A binder for this site had to cover exposed aliphatic and aromatic side chains spread over several helices, while accommodating the charged and polar groups scattered among them. Burying a hydrophobic surface is generally rewarded, but burying a charge without a partner is costly. The target was general transcription factor 3C polypeptide 3 from an arachnid, possibly a single domain of it.

Target sequence: MDQNEEYGEYMCILKEHPNDPFAIFCVGITFIHMACQKFATKRHFLTIQGFEFLVRYSKMKGENQETFYNIGRALHQLGIKDAAIHYYKKALFSSPLITGPERDIFDLRREIAYNLCLIYQASGAMDLVYMYSRKYIVV

Starting 89-residue minibinder: MSFNFSEKEVDKIVEEILKKHPEWDEEKVREAVKVIFEVTSVSDLNEFADNFYELYEFIASDDGDDDDDDDFKEFFDIFKEVIQILRKQ

Predicted starting complex, target first:
Amino acid sequence: MDQNEEYGEYMCILKEHPNDPFAIFCVGITFIHMACQKFATKRHFLTIQGFEFLVRYSKMKGENQETFYNIGRALHQLGIKDAAIHYYKKALFSSPLITGPERDIFDLRREIAYNLCLIYQASGAMDLVYMYSRKYIVV
Amino acid sequence: MSFNFSEKEVDKIVEEILKKHPEWDEEKVREAVKVIFEVTSVSDLNEFADNFYELYEFIASDDGDDDDDDDFKEFFDIFKEVIQILRKQ
């Protein structure tokens, strides 16, 4: 299936389920995945649409640690590192999910800090790598 | 806008943009207009525009200097013009 046919199918899904947050999230993630493929032919369109629907998902479910983390991961996969850092920091300083059944076990601060360290290590900001690793990863 | 635009309305917006930006490729402009119409058929135009400008600011910053970033910026500039025209209507 080429990307034009996949694009049309995902827009059809959104039209059938315009207010289902799970459908919006899944379609948003799929757009991001398609945009990350090396031979993507509509990468710019897919990037804009993926980001739009992930932000919309965050607003529907609540702007919280989990939804900011998901946006940060998408931006990180796209290579938009400054935007990824912005959203990882928003996630890191947000409260854990209140509605999660086991939120203490699923607190994402360690995962977020690890991804921040990956970005900072790649840019040579080792003081930040040490600080985030010490505070959130090494207990 | 809560309605889909006809092909006639796409043509009008493309023509208006190319009058301002005759250096831009017509097919790139036409595709951008069509994508925005598709997105706004399921999303609010102003909310979409706010999200677009947030992303645009990160991409337009000086963090990337490779050739792909320049193509990305031109594409986002086209999107910006389409959004501006649609918000004035």

All structures and binding changes here came from computer prediction, and none was measured in the lab. The starting design met the target with its second, third and fourth helices. Each trial was made on the best design so far, called the baseline. Target residues are marked as such, and all others belong to the binder.

## Trial 1: L55->V

The L55->V variant's predicted grip on the target was far looser than before. On helix 3, valine still touched target F51, as leucine had, but V42 lost target F53 and E54 lost target Y87. Perhaps the shorter, β-branched side chain changed how the helix sat. The starting design remained the baseline.

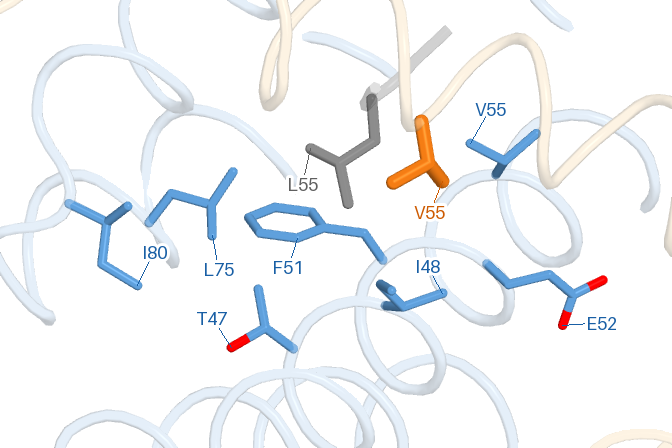
L55->V near target I48, F51 and L75, with the old side chain gray, the new one orange and target residues blue. The close-ups each come from a single predicted structure, whose polar contacts are dashed; some don't hold up in repeat predictions, and the text doesn't count them.

## Trial 2: S41->Q/S43->T/F58->L

As I read the prediction, S41->Q/S43->T/F58->L was a loss for binding. Position 41 only grazed target K15 either way. T43 kept serine's hydrogen bond to target R56 but lost the one to target E52. L58 stayed against target A83 and H86, exchanging target D82 for Y87. New contacts from N51 and D62 did not rescue the set, and no single mutation could be blamed.

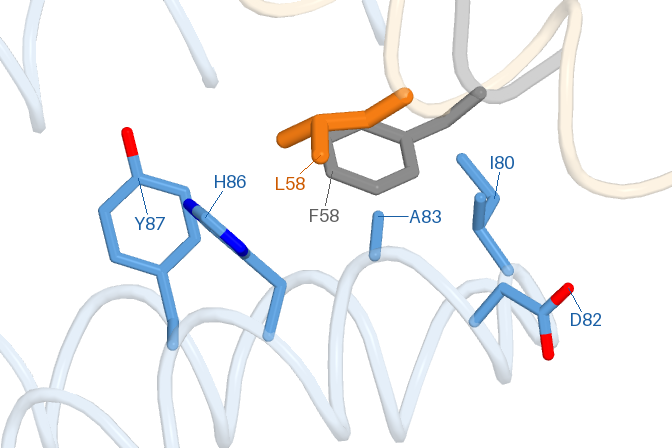
F58->L beside target D82, A83, H86 and Y87.

## Trial 3: E54->A

Against the target, E54->A made for an essentially unchanged binder in the model. Alanine gave up this helix 3 glutamate's hydrogen bond and packing with target Y87, while hydrogen bonds appeared from E38 to target Q49 and from S61 to target D82. Either the lost contact was worth little or these offset it. The baseline kept E54.

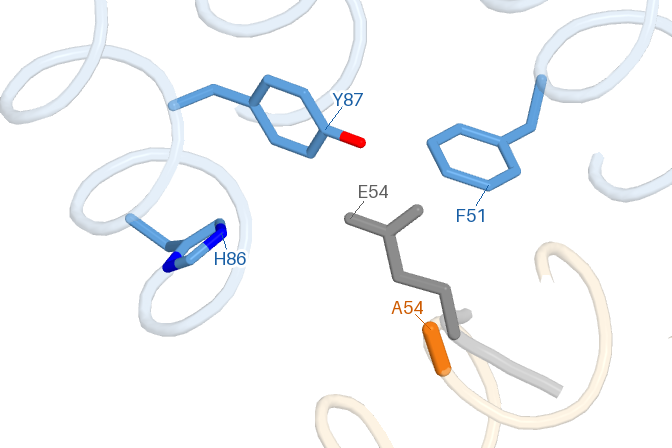
E54->A with target F51, H86 and Y87.

## Trial 4: E38->D/E47->A/F79->L

Pairing E38->D/E47->A/F79->L with the target was computed to be strongly unfavorable. Both glutamates had made only glancing contacts, whereas F79 on helix 4 had rested on target F45 and I48. The variant could not be placed reliably, so there were no new contacts to show which mutation did the damage.

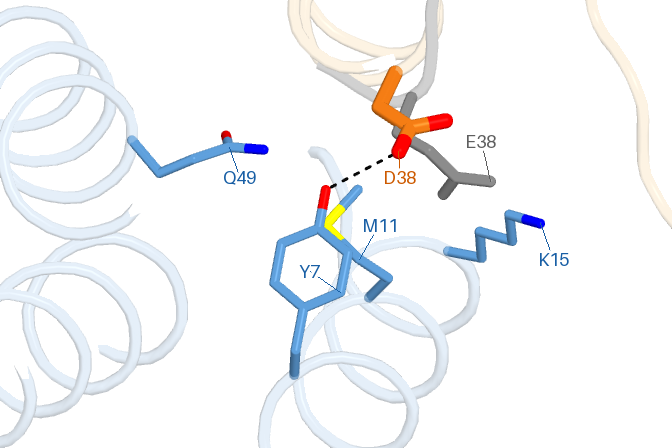
E38->D near target Y7, M11, K15 and Q49.

## Trial 5: D71->S

Incorporating D71->S was predicted to reduce affinity. Aspartate and serine alike just brushed target H44 from helix 4. The mutation removed a negative charge, but the contacts did not explain the loss.

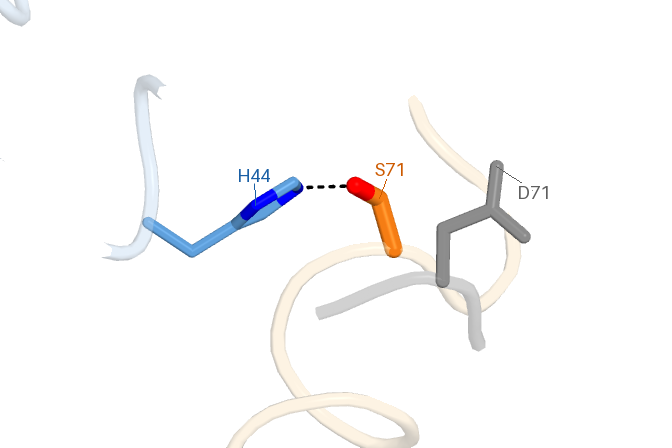
D71->S next to target H44.

## Trial 6: I17->L/K34->E/V82->I

The call for I17->L/K34->E/V82->I was that predicted binding went down. These positions, on helices 1, 2 and 4, had no persistent contact with the target before or after, and E47 actually gained a salt bridge to target K59. The cost may have lain in the binder's own packing or charge distribution.

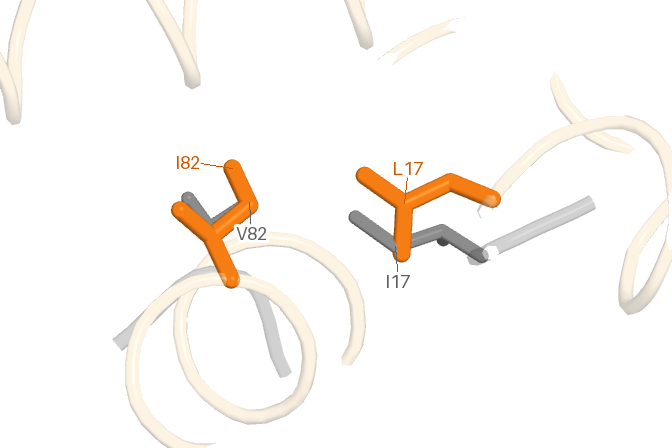
I17->L and V82->I, with no target residue near enough to show.

## Trial 7: N51->R

The N51->R variant's modelled hold on the target was much weaker than the baseline's. On helix 3, asparagine had fitted against target F51 and V55 and hydrogen-bonded to target E52. With arginine, no dependable arrangement of the complex emerged. A positive charge might seem suited to that glutamate, but I suspect the side chain was too long or was repelled by nearby target K59.

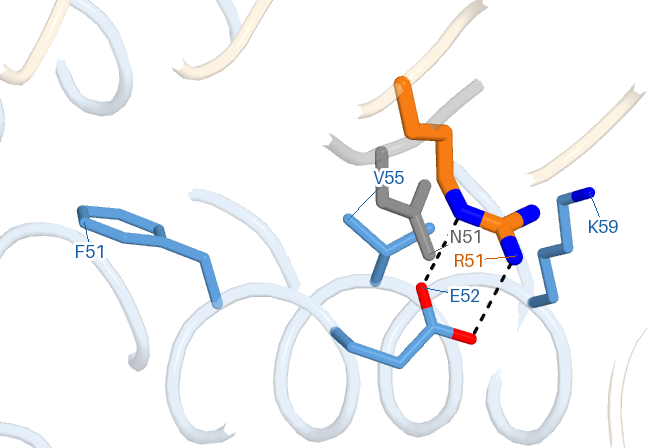
N51->R among target F51, E52, V55 and K59.

## Trial 8: F52->L/L55->F/F72->M

To my eye, F52->L/L55->F/F72->M was a large loss for predicted binding. The original residues had covered target I48, target F51, and target H44 and T47, respectively. The variant's placement was too uncertain to interpret. All three replacements were hydrophobic, which suggested that shape mattered somewhere along this strip.

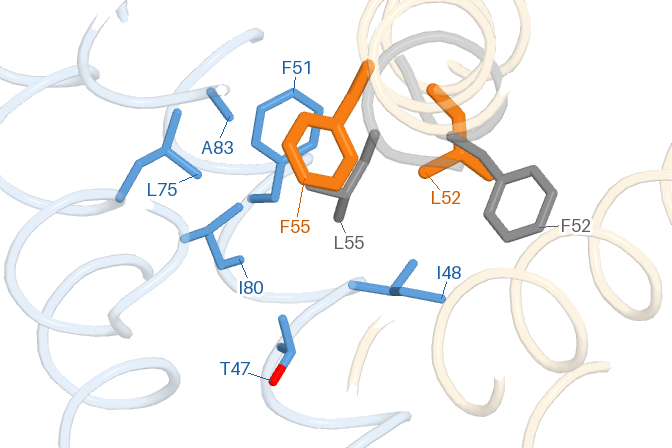
L55->F and F52->L near target T47, I48 and F51.

## Trial 9: V42->Q

V42->Q made for a worse predicted binder against this target. At the end of helix 2, valine had nestled against target L14 and F53, with a backbone hydrogen bond to target R56. Glutamine hydrogen-bonded to that arginine and lay against it, but lost both hydrophobic contacts. Its polar amide was probably a poor cover for that patch.

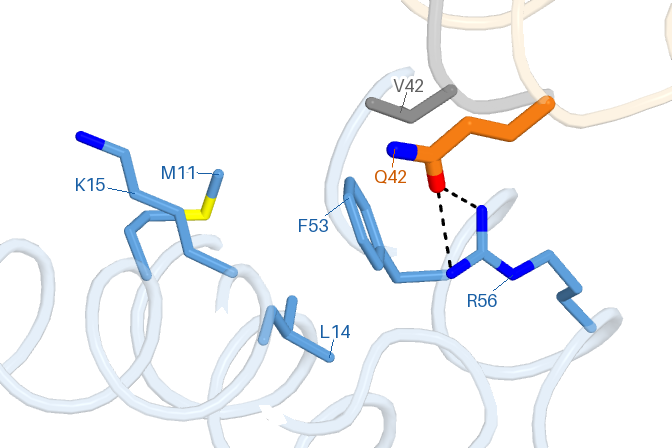
V42->Q with target L14, F53 and R56.

## Trial 10: E47->H

The modelled match between E47->H and the target was highly unfavorable. Both residues only skimmed target E52 from helix 3. Elsewhere, A32 and L55 gained packing while E54 lost some, which hardly explained so large a drop. A negative charge near target K59 may have been useful even without a steady salt bridge.

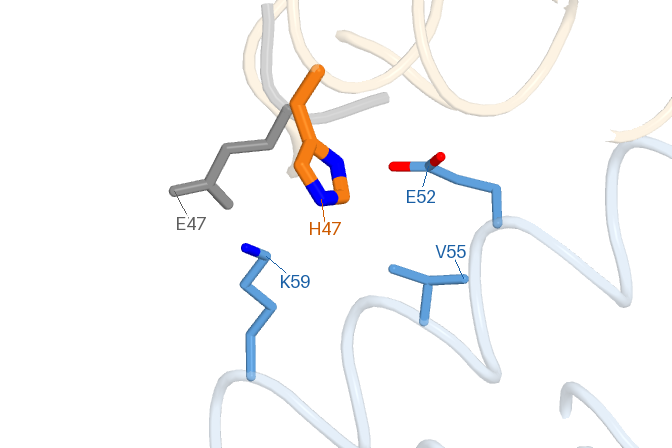
E47->H near target E52, V55 and K59.

## Trial 11: V42->M/F48->H/L55->I

Introducing V42->M/F48->H/L55->I cut the expected affinity sharply. The binder shifted on the target. M42 held none of valine's contacts, and H48 lost phenylalanine's packing against target I48 and E52, although I55 still reached target F51. Losing two hydrophobic footholds was a plausible cause, but the mutations could not be judged separately. The baseline was still the starting design.

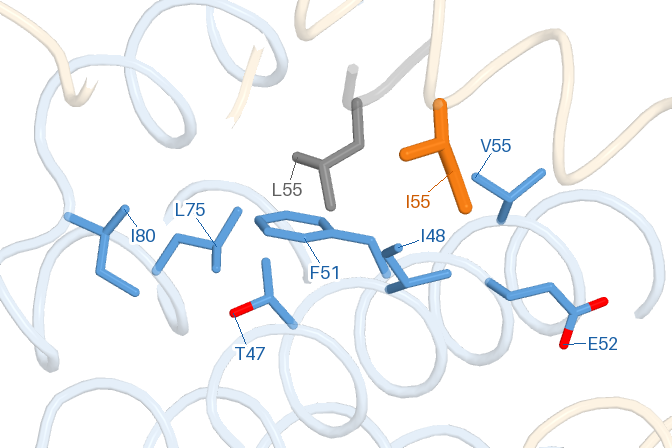
L55->I beside target I48, F51 and L75.

## Trial 12: N51->H

For N51->H, the verdict was that computed binding went up. Histidine kept asparagine's contacts with target F51, V55 and E52, and added packing against that glutamate and a hydrogen bond to target K59. E47 also formed a salt bridge with that lysine, and E38 a hydrogen bond with target Q49. Unlike arginine, a compact imidazole can both donate and accept hydrogen bonds, which probably suited a spot between opposite charges. This variant became the baseline.

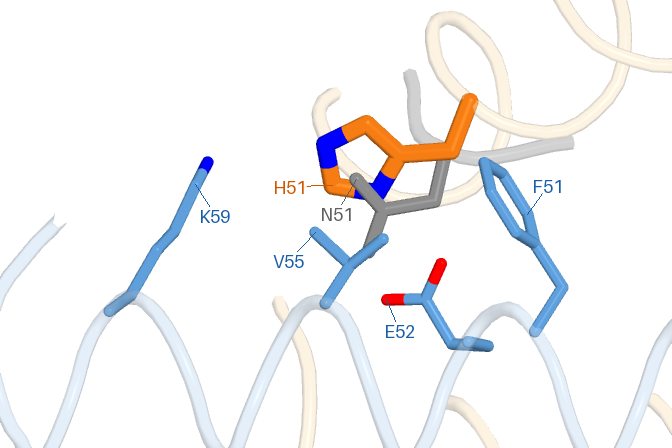
N51->H among target F51, E52, V55 and K59.

## Trial 13: E38->F/S43->T/D71->E

The E38->F/S43->T/D71->E variant's predicted grip was tighter than the baseline's. On helix 2, E38 had hydrogen-bonded to target Y7 and Q49; phenylalanine instead settled among target Y7, Y10, M11, L14, F31 and F53. F3 also gained contact with target L14. T43 preserved serine's interactions with target E52, and E71 lost a marginal touch on target H44. Filling the hydrophobic pocket seemed the likeliest explanation, though F38 was never tested alone. All three mutations joined H51 in the baseline.

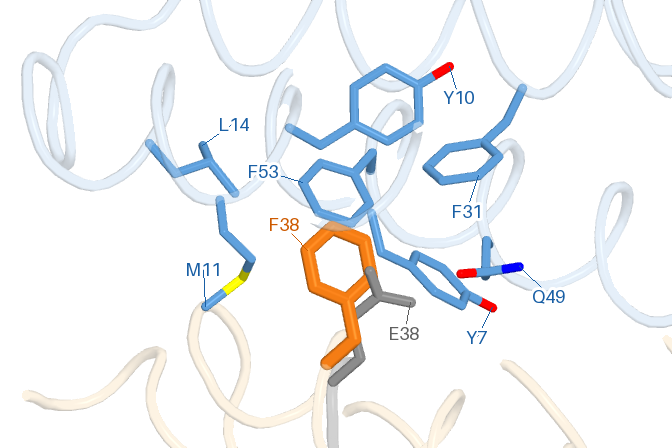
E38->F with target Y7, Y10, M11, L14, F31 and F53.

## Trial 14: E47->D

The way I saw it, E47->D was a non-event for predicted binding. The shorter acid scarcely reached target K59, and the salt bridge disappeared. Set beside the histidine result, this hinted that charge mattered more here than direct pairing. The baseline kept E47.

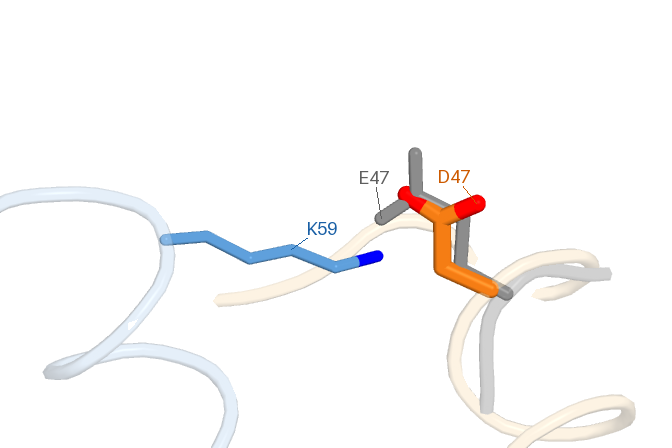
E47->D next to target K59.

## Trial 15: F48->M

Against the target, F48->M made for a poorer binder in the prediction. Methionine on helix 3 stayed against target E52 but lost target I48. T43 also let go of target E52, although F52 gained a backbone hydrogen bond to it. The broad, rigid ring probably spanned this surface better than a flexible chain could, and F48 was retained.

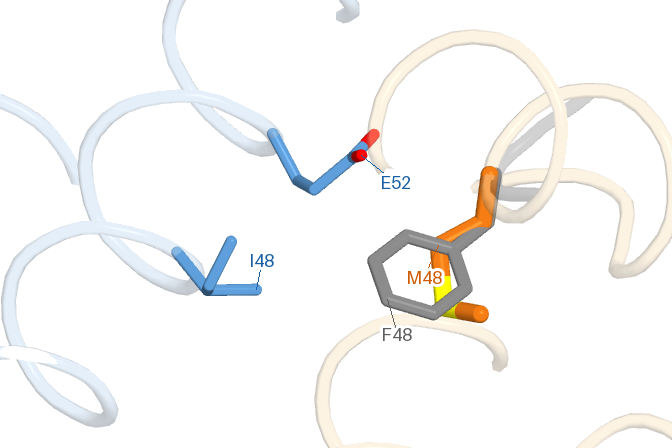
F48->M beside target I48 and E52.

## Trial 16: V42->Y/E47->D/F58->L

Toward the target, V42->Y/E47->D/F58->L had essentially no computed effect. Tyrosine kept target F53 and added target L14 and P18, but lost the backbone hydrogen bond to target R56. Meanwhile F3 and F38 both came away from target L14. D47 gave up the salt bridge, and L58 held target A83 and H86 without D82. Gains and losses may have cancelled, and the baseline stood.

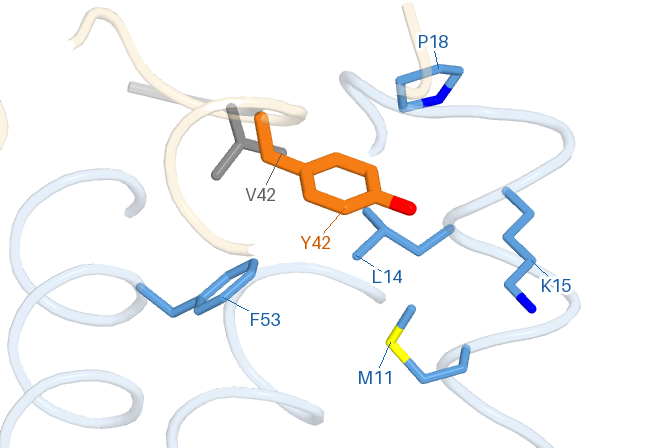
V42->Y near target L14, P18 and F53.

## The final design and its interface

The best design came from trial 13 and carried E38->F/S43->T/N51->H/D71->E. It was predicted to bind far better than the start, with a confidently modelled interface.

Final sequence: MSFNFSEKEVDKIVEEILKKHPEWDEEKVREAVKVIFFVTSVTDLNEFADHFYELYEFIASDDGDDDDDDEFKEFFDIFKEVIQILRKQ

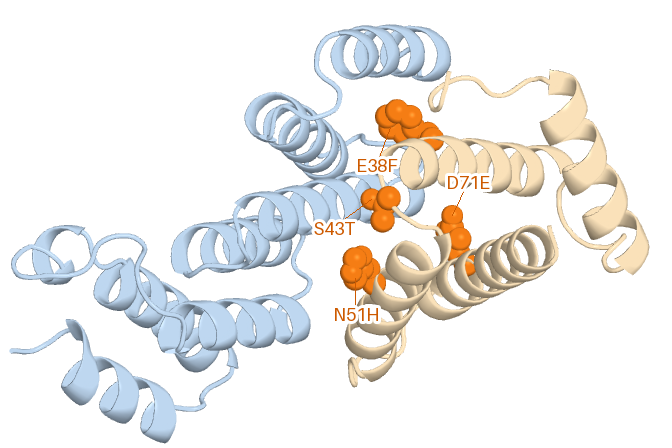
The whole final complex, with the target pale blue, the binder pale orange and side chains changed from the start as orange spheres.

The predictions favored a closely fitted hydrophobic face. F48, F52, L55, F75 and F79 converged on target I48 and its neighbors, while F58 covered target A83 and H86. Single mutations supported phenylalanine at 48 and leucine at 55; the evidence for the others was less direct. On helix 2, the preference appeared to be for an aromatic ring at 38, in the pocket around target Y10 and F31, and a side chain at 42 able to lay nonpolar surface on target F53.

Around the target's E52 and K59, the predictions favored histidine at 51, a small hydroxyl residue at 43 and an acid at 47, whereas E54 looked dispensable. They argued against arginine at 51, histidine at 47, glutamine at 42, methionine at 48 and valine at 55, and against assuming that a position with little target contact is free to change.